Q: The target is an ASCH domain-containing protein from Fusarium: MSPSKTRAERVETDVLLAIKPEHLANIISREKNHEYRKYRLKDGVSRLWLYETGSGGGRSSITHIAVIPSNTRHEPGSVPTEPFGIGNEDFNAGRKDSKYGYPILELYELVNPVTLNEMKTRWGMGGAPMGWQYVTSDLWEDRWGEDEQGGEKVKKLF

The starting design is a 66-residue minibinder: MTEAELIAEIRRILSETPADELTDELIYRVEALEDELFAKGGDYVPQMDYESGYYRLVRVEDAGDQ

Folding the sequences together gives this model.
Amino acid sequence: MSPSKTRAERVETDVLLAIKPEHLANIISREKNHEYRKYRLKDGVSRLWLYETGSGGGRSSITHIAVIPSNTRHEPGSVPTEPFGIGNEDFNAGRKDSKYGYPILELYELVNPVTLNEMKTRWGMGGAPMGWQYVTSDLWEDRWGEDEQGGEKVKKLF
Amino acid sequence: MTEAELIAEIRRILSETPADELTDELIYRVEALEDELFAKGGDYVPQMDYESGYYRLVRVEDAGDQ
Repeated sequence: MSPSKTRAERVETDVLLAIKPEHLANIISREKNHEYRKYRLKDGVSRLWLYETGSGGGRSSITHIAVIPSNTRHEPGSVPTEPFGIGNEDFNAGRKDSKYGYPILELYELVNPVTLNEMKTRWGMGGAPMGWQYVTSDLWEDRWGEDEQGGEKVKKLF
Repeated sequence: MTEAELIAEIRRILSETPADELTDELIYRVEALEDELFAKGGDYVPQMDYESGYYRLVRVEDAGDQ
């Protein structure tokens, strides 16, 4: 009998984060080019799985994956002044509560978003995220990894 | 509220409700308390405890692959 208390395997390069619909829209439009958080993600983390929150008319689902550098964790004052990005000046000036900035290098849209219910019932991701958590390997393979059929799991937006 | 009071209130909310039962209203309440806590010098973030299914409030410096 496989114990139910065995922790699902996690991918240490990929984390799940919640994001408000407005901020996600700004990433999609490229007006926002950094993600800002209070916490430092370990070096090696290079993908942010973005859960769009339900408030403000959002989808309560993982909808996008952002690629970040595996090592760059900007502190206030270190985000380049060009190109301009929403929040960058405020972060550098110490006006945001965030301690770390993560450049967004690429953005992918999931062909099949992952609803909160699916996260709980299929993927062992618990509930709606606060803070961050590593993505389970099963979800990673289902939505990001290679497809044997050659089918598209994600659509690169930039 | 004091730093200690903010920590206690966040922990109360998080301990009463499993992560998968948190409503948007409770999440936003916790976020507002976190922001006030951070403004007072408290560096804390909720982190999922995968065994229990609850969030725990931890220090930001400890919020790795704990």

What is the site like?

A: It is mostly loops, offering lysines and arginines, the aromatic Tyr39, Trp132 and Tyr134, and a glycine-rich stretch around Met130. Every structure and outcome here is a computed prediction, with no laboratory measurement behind it.

Q: What does Y28E do in the binder's second helix?

A: The starting design has no reliable placement on the target, so Tyr28 has no contacts to describe. The substitution is predicted to improve binding, and this mutant becomes the parent sequence. Glu28 hydrogen-bonds to target Ser55, suggesting that a flexible carboxylate suits this polar loop better than a bulky ring.

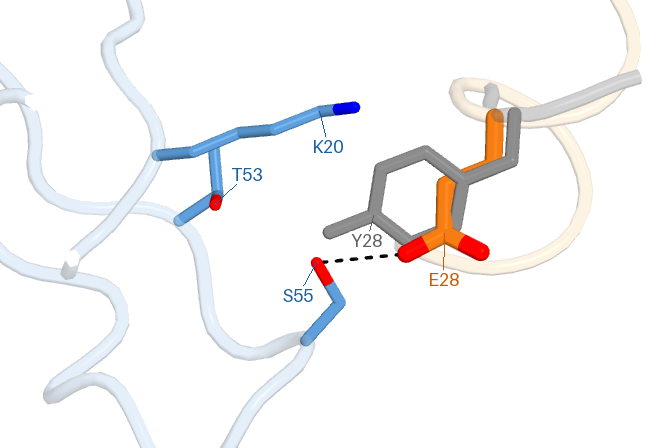
Y28E beside target Lys20, Thr53 and Ser55, with the old side chain gray, the new one orange and target residues blue. The close-ups each come from a single predicted structure, whose polar contacts are dashed; the discussion ignores those that don't recur across predictions.

Q: What about V60N, in a binder loop?

A: Val60 rests against target Tyr39. Asparagine is predicted to impair binding severely, leaving no dependable pose. A polar amide is probably a poor replacement for valine's methyl groups against the ring.

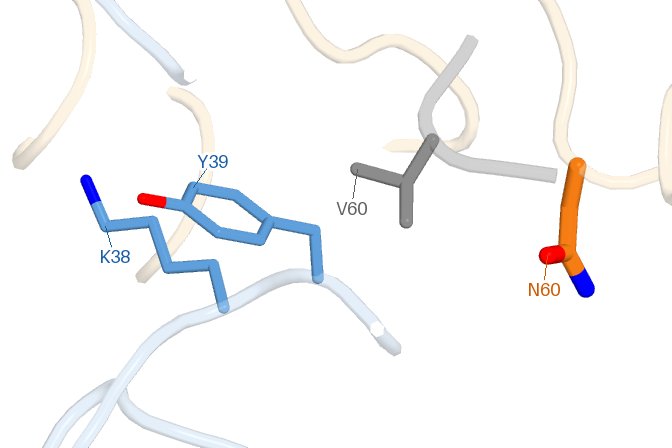
V60N laid onto the parent's pose, near target Lys38 and Tyr39.

Q: And F38R, in the second helix?

A: Binder Phe38 lies against target Lys38. This change is predicted to impair binding, and the placement becomes uncertain. A ring can cover the hydrocarbon stem of lysine, whereas arginine likely brings like charges together.

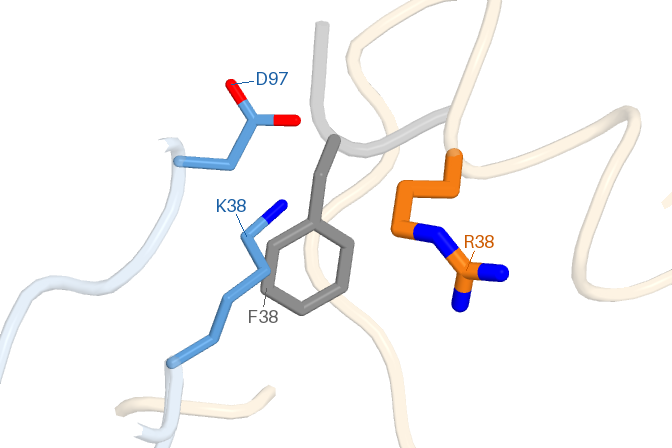
F38R with target Lys38 and Asp97.

Q: How does P46L fare in the first strand?

A: Pro46 contacts target Met130. Leucine is predicted to impair binding, with no clear docking arrangement. Both residues are nonpolar, so proline's compact shape or its restraint on the backbone may be what matters.

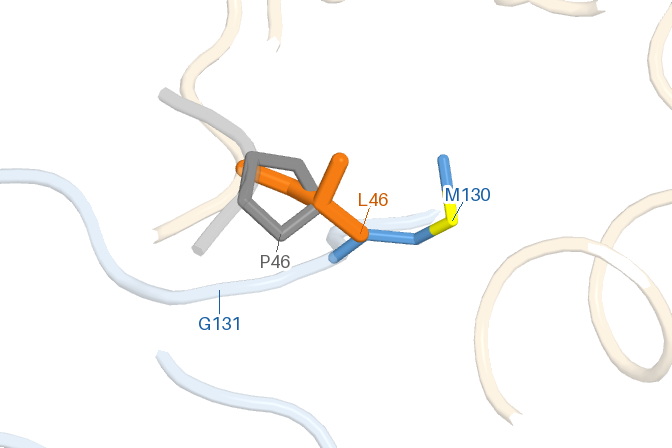
P46L beside target Met130 and Gly131.

Q: What happens with D24Y?

A: Asp24, in the binder's second helix, grazes target Tyr51, Gly54, Ser55, Ser60 and Ala128. Tyrosine is predicted to impair binding greatly, and the binder no longer settles convincingly. Those light contacts may outline a space too tight for a ring.

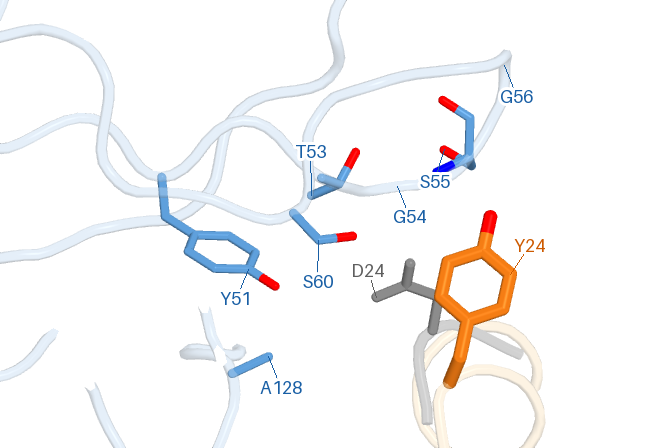
D24Y among target Tyr51, Gly54, Ser55, Ser60 and Ala128.

Q: Back at binder position 60, what does V60R do?

A: It replaces the same valine on target Tyr39 and is also predicted to impair binding sharply. No trustworthy pose emerges. Taken with asparagine, this suggests a preference for a compact nonpolar group.

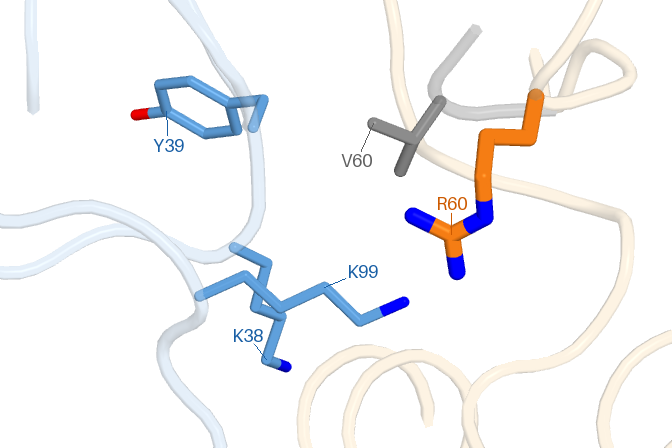
V60R laid onto the parent's pose, near target Lys38, Tyr39 and Lys99.

Q: How about D24H?

A: Here again the aspartate skimming the target's Gly54 and Ser55 is replaced. Histidine is predicted to impair binding heavily, leaving the pose unresolved. Even this smaller ring may be too bulky, or the negative charge may be missed.

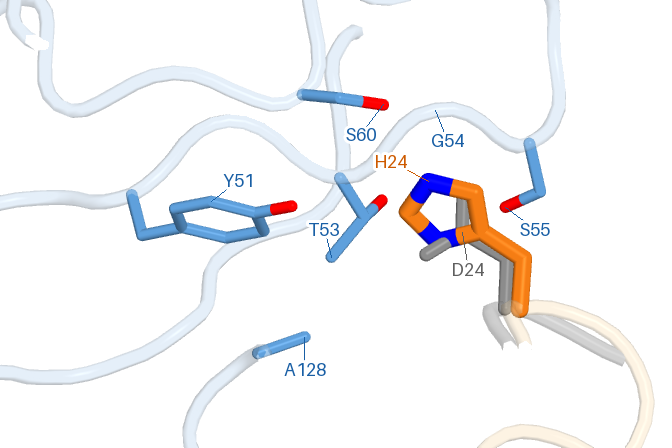
D24H laid onto the parent's pose, near target Gly54, Ser55 and Ala128.

Q: And D24F?

A: In place of that lightly touching Asp24, phenylalanine is likewise predicted to impair binding severely, with no credible placement. Tyrosine's hydroxyl is therefore unlikely to be the problem. All three replacements add a ring and remove a charge, so those effects cannot be separated.

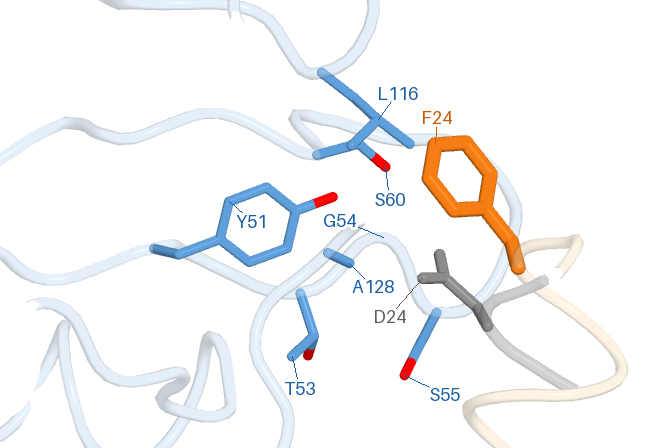
D24F with target Tyr51, Ser55, Leu116 and Ala128.

Q: What does Y55F do in the second strand?

A: Binder Tyr55 hydrogen-bonds to the backbone of target Ala128 and Met130 while nestling against Pro129 and Met130. The substitution is predicted to impair binding, and the pose becomes doubtful. Only the hydroxyl is removed, which points to its hydrogen bonding as important.

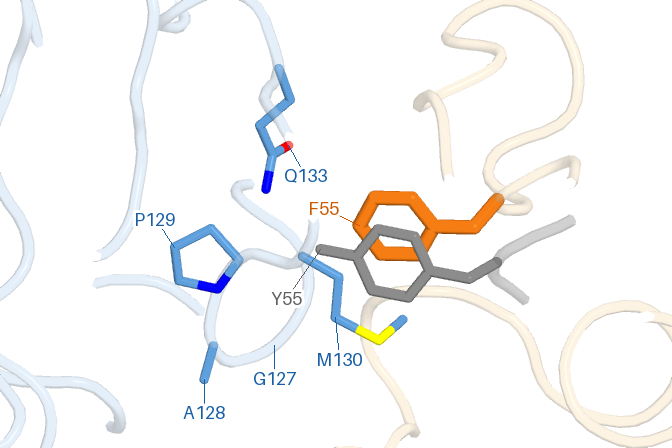
Y55F beside target Ala128, Pro129 and Met130.

Q: And Y55V at the same position?

A: This removes both the hydroxyl that reaches the target backbone and the ring against Pro129 and Met130. It too is predicted to impair binding, without a settled pose. Nonpolar character alone seems insufficient here.

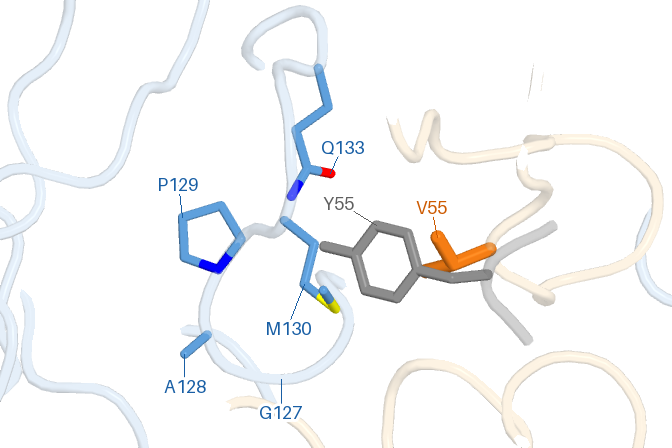
Y55V beside target Ala128, Pro129 and Met130.

Q: What about G53Y, nearby in that strand?

A: Binder Gly53 makes no consistent contact with the target. Tyrosine is predicted to impair binding, and the complex is poorly defined. The contacts do not explain this, though glycine may permit a backbone shape that tyrosine strains.

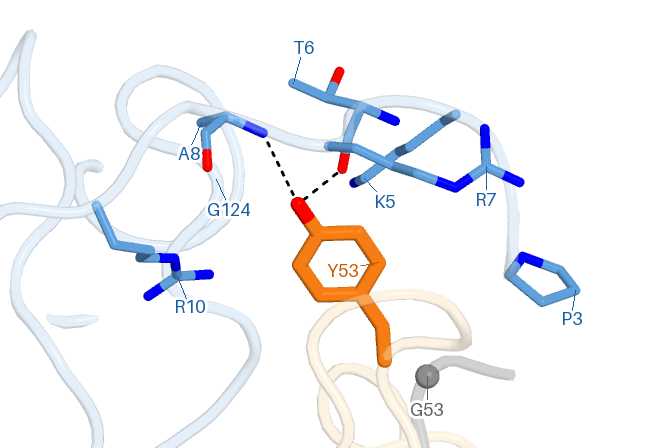
G53Y with target Arg7, Arg10 and Gly124.

Q: How does D43G turn out?

A: Asp43, in a binder loop, forms a salt bridge with target Lys99. Predicted binding is essentially unchanged, and the parent sequence still carries only Y28E. Gly43 has no lasting target contact, while binder Met48 gains packing against target Gln133. That may offset the loss, or the bridge may contribute little.

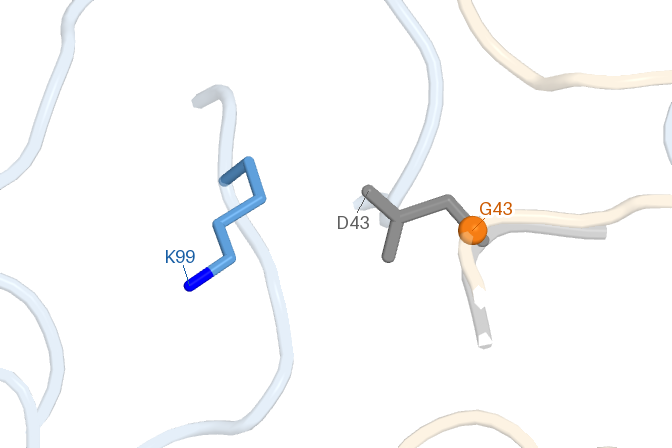
D43G with target Lys99.

Q: What does V45A do in the first strand?

A: Val45 sits against target Tyr39. Trimming it to alanine is predicted to impair binding drastically, and no reliable pose remains. Alanine is probably too short to cover the ring, and it also favors strands less than valine does.

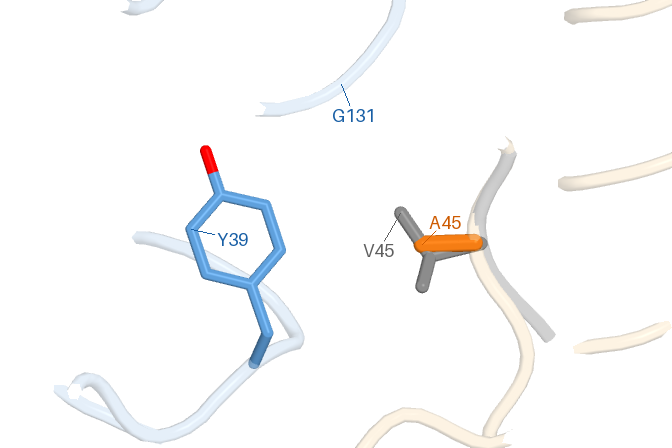
V45A near target Tyr39 and Gly131.

Q: And G64V, in the binder's tail?

A: Gly64 only brushes target Lys42 and Trp132. Valine is predicted to improve binding greatly, making Y28E+G64V the parent sequence. Val64 itself just grazes Trp132. Elsewhere, binder Asp20 gains a hydrogen bond between its backbone and that of target Gly126, and binder Phe38 and Met48 gain packing on target Ser98 and Gly126, respectively. Binder Ile27 loses its packing on target Ala128, as does binder Tyr50 on target Arg10. Valine may act indirectly, stiffening the tail and shifting how the binder sits.

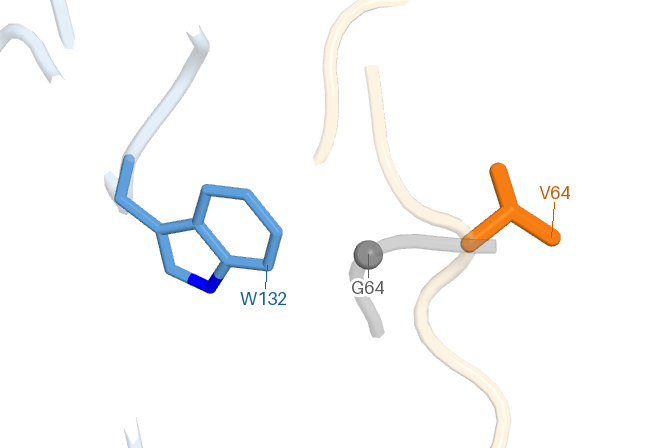
G64V beside target Trp132.

Q: What about its neighbor, with D65N?

A: Asp65 forms a salt bridge with target Lys42, leans on Tyr134 and hydrogen-bonds through its backbone to Arg10. The neutral amide is predicted to impair binding. Asn65 holds no steady contact, and the Asp20 bond to target Gly126 and Phe38 packing on target Ser98 disappear. Binder Tyr50 gains packing and a hydrogen bond with target Arg10, and binder Tyr55 bonds to target Gln133, apparently without compensating. Since the shape hardly changes, the charge likely anchors the tail.

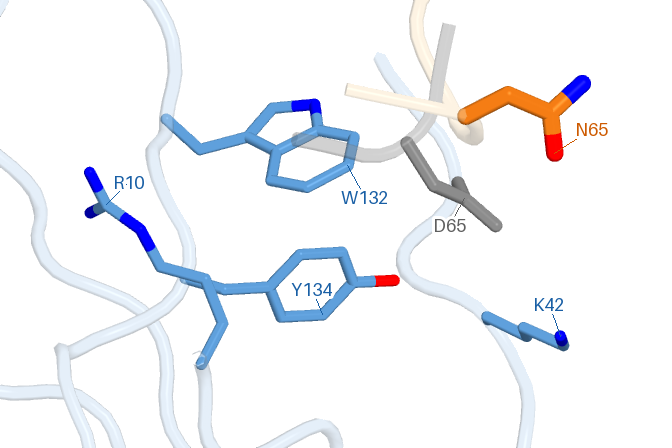
D65N with target Arg10, Lys42, Trp132 and Tyr134.

Q: What happens with D20S, in the loop before the second helix?

A: Asp20 packs against target Lys120, and its backbone hydrogen-bonds to that lysine and to the Gly126 backbone. Serine is predicted to improve binding and joins the parent sequence. Ser20 keeps the backbone bonds but loses the packing, so the contacts do not explain the gain. A smaller side chain may simply suit the loop.

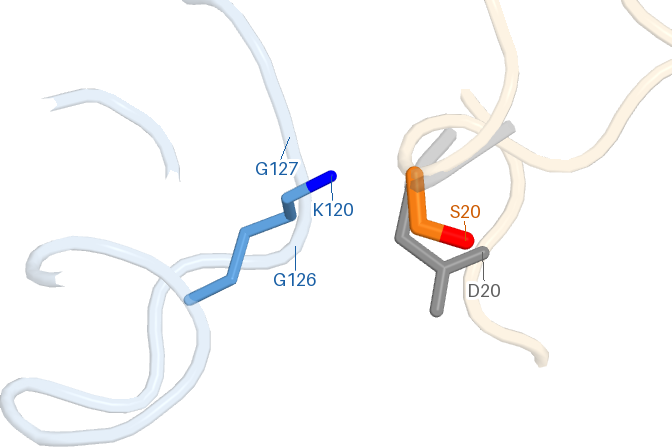
D20S near target Lys120, Gly126 and Gly127.

Q: Which design ranks best overall?

A: Y28E+G64V+D20S, which is predicted to improve binding greatly over the start and has a confidently modelled interface: MTEAELIAEIRRILSETPASELTDELIERVEALEDELFAKGGDYVPQMDYESGYYRLVRVEDAVDQ

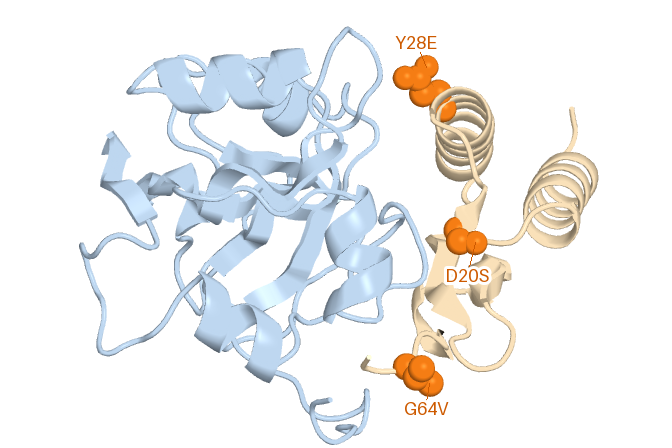
The whole final complex, with the target pale blue, the binder pale orange and the side chains of Ser20, Glu28 and Val64 as orange spheres.

Q: So what does this target want from a binder?

A: The predictions favor well-fitted nonpolar contacts: binder Val45 against target Tyr39, Pro46 against target Met130, and Phe38 along target Lys38. They also favor valine at binder positions 60 and 64, although neither is a main contact in the final complex.

Among polar groups, they favor binder Tyr55 with its hydroxyl on the target backbone, Asp24 and Glu28 at target Ser55, and Asp65 paired with target Lys42. Serine suits binder position 20, where the backbone does the bonding, while the salt bridge from binder Asp43 appears dispensable.

On the binder, they disfavor rings at 24, tyrosine at 53, arginine at 38, a shortened side chain at 45, leucine at 46, polar replacements at 60, and loss of the hydroxyl at 55 or the charge at 65.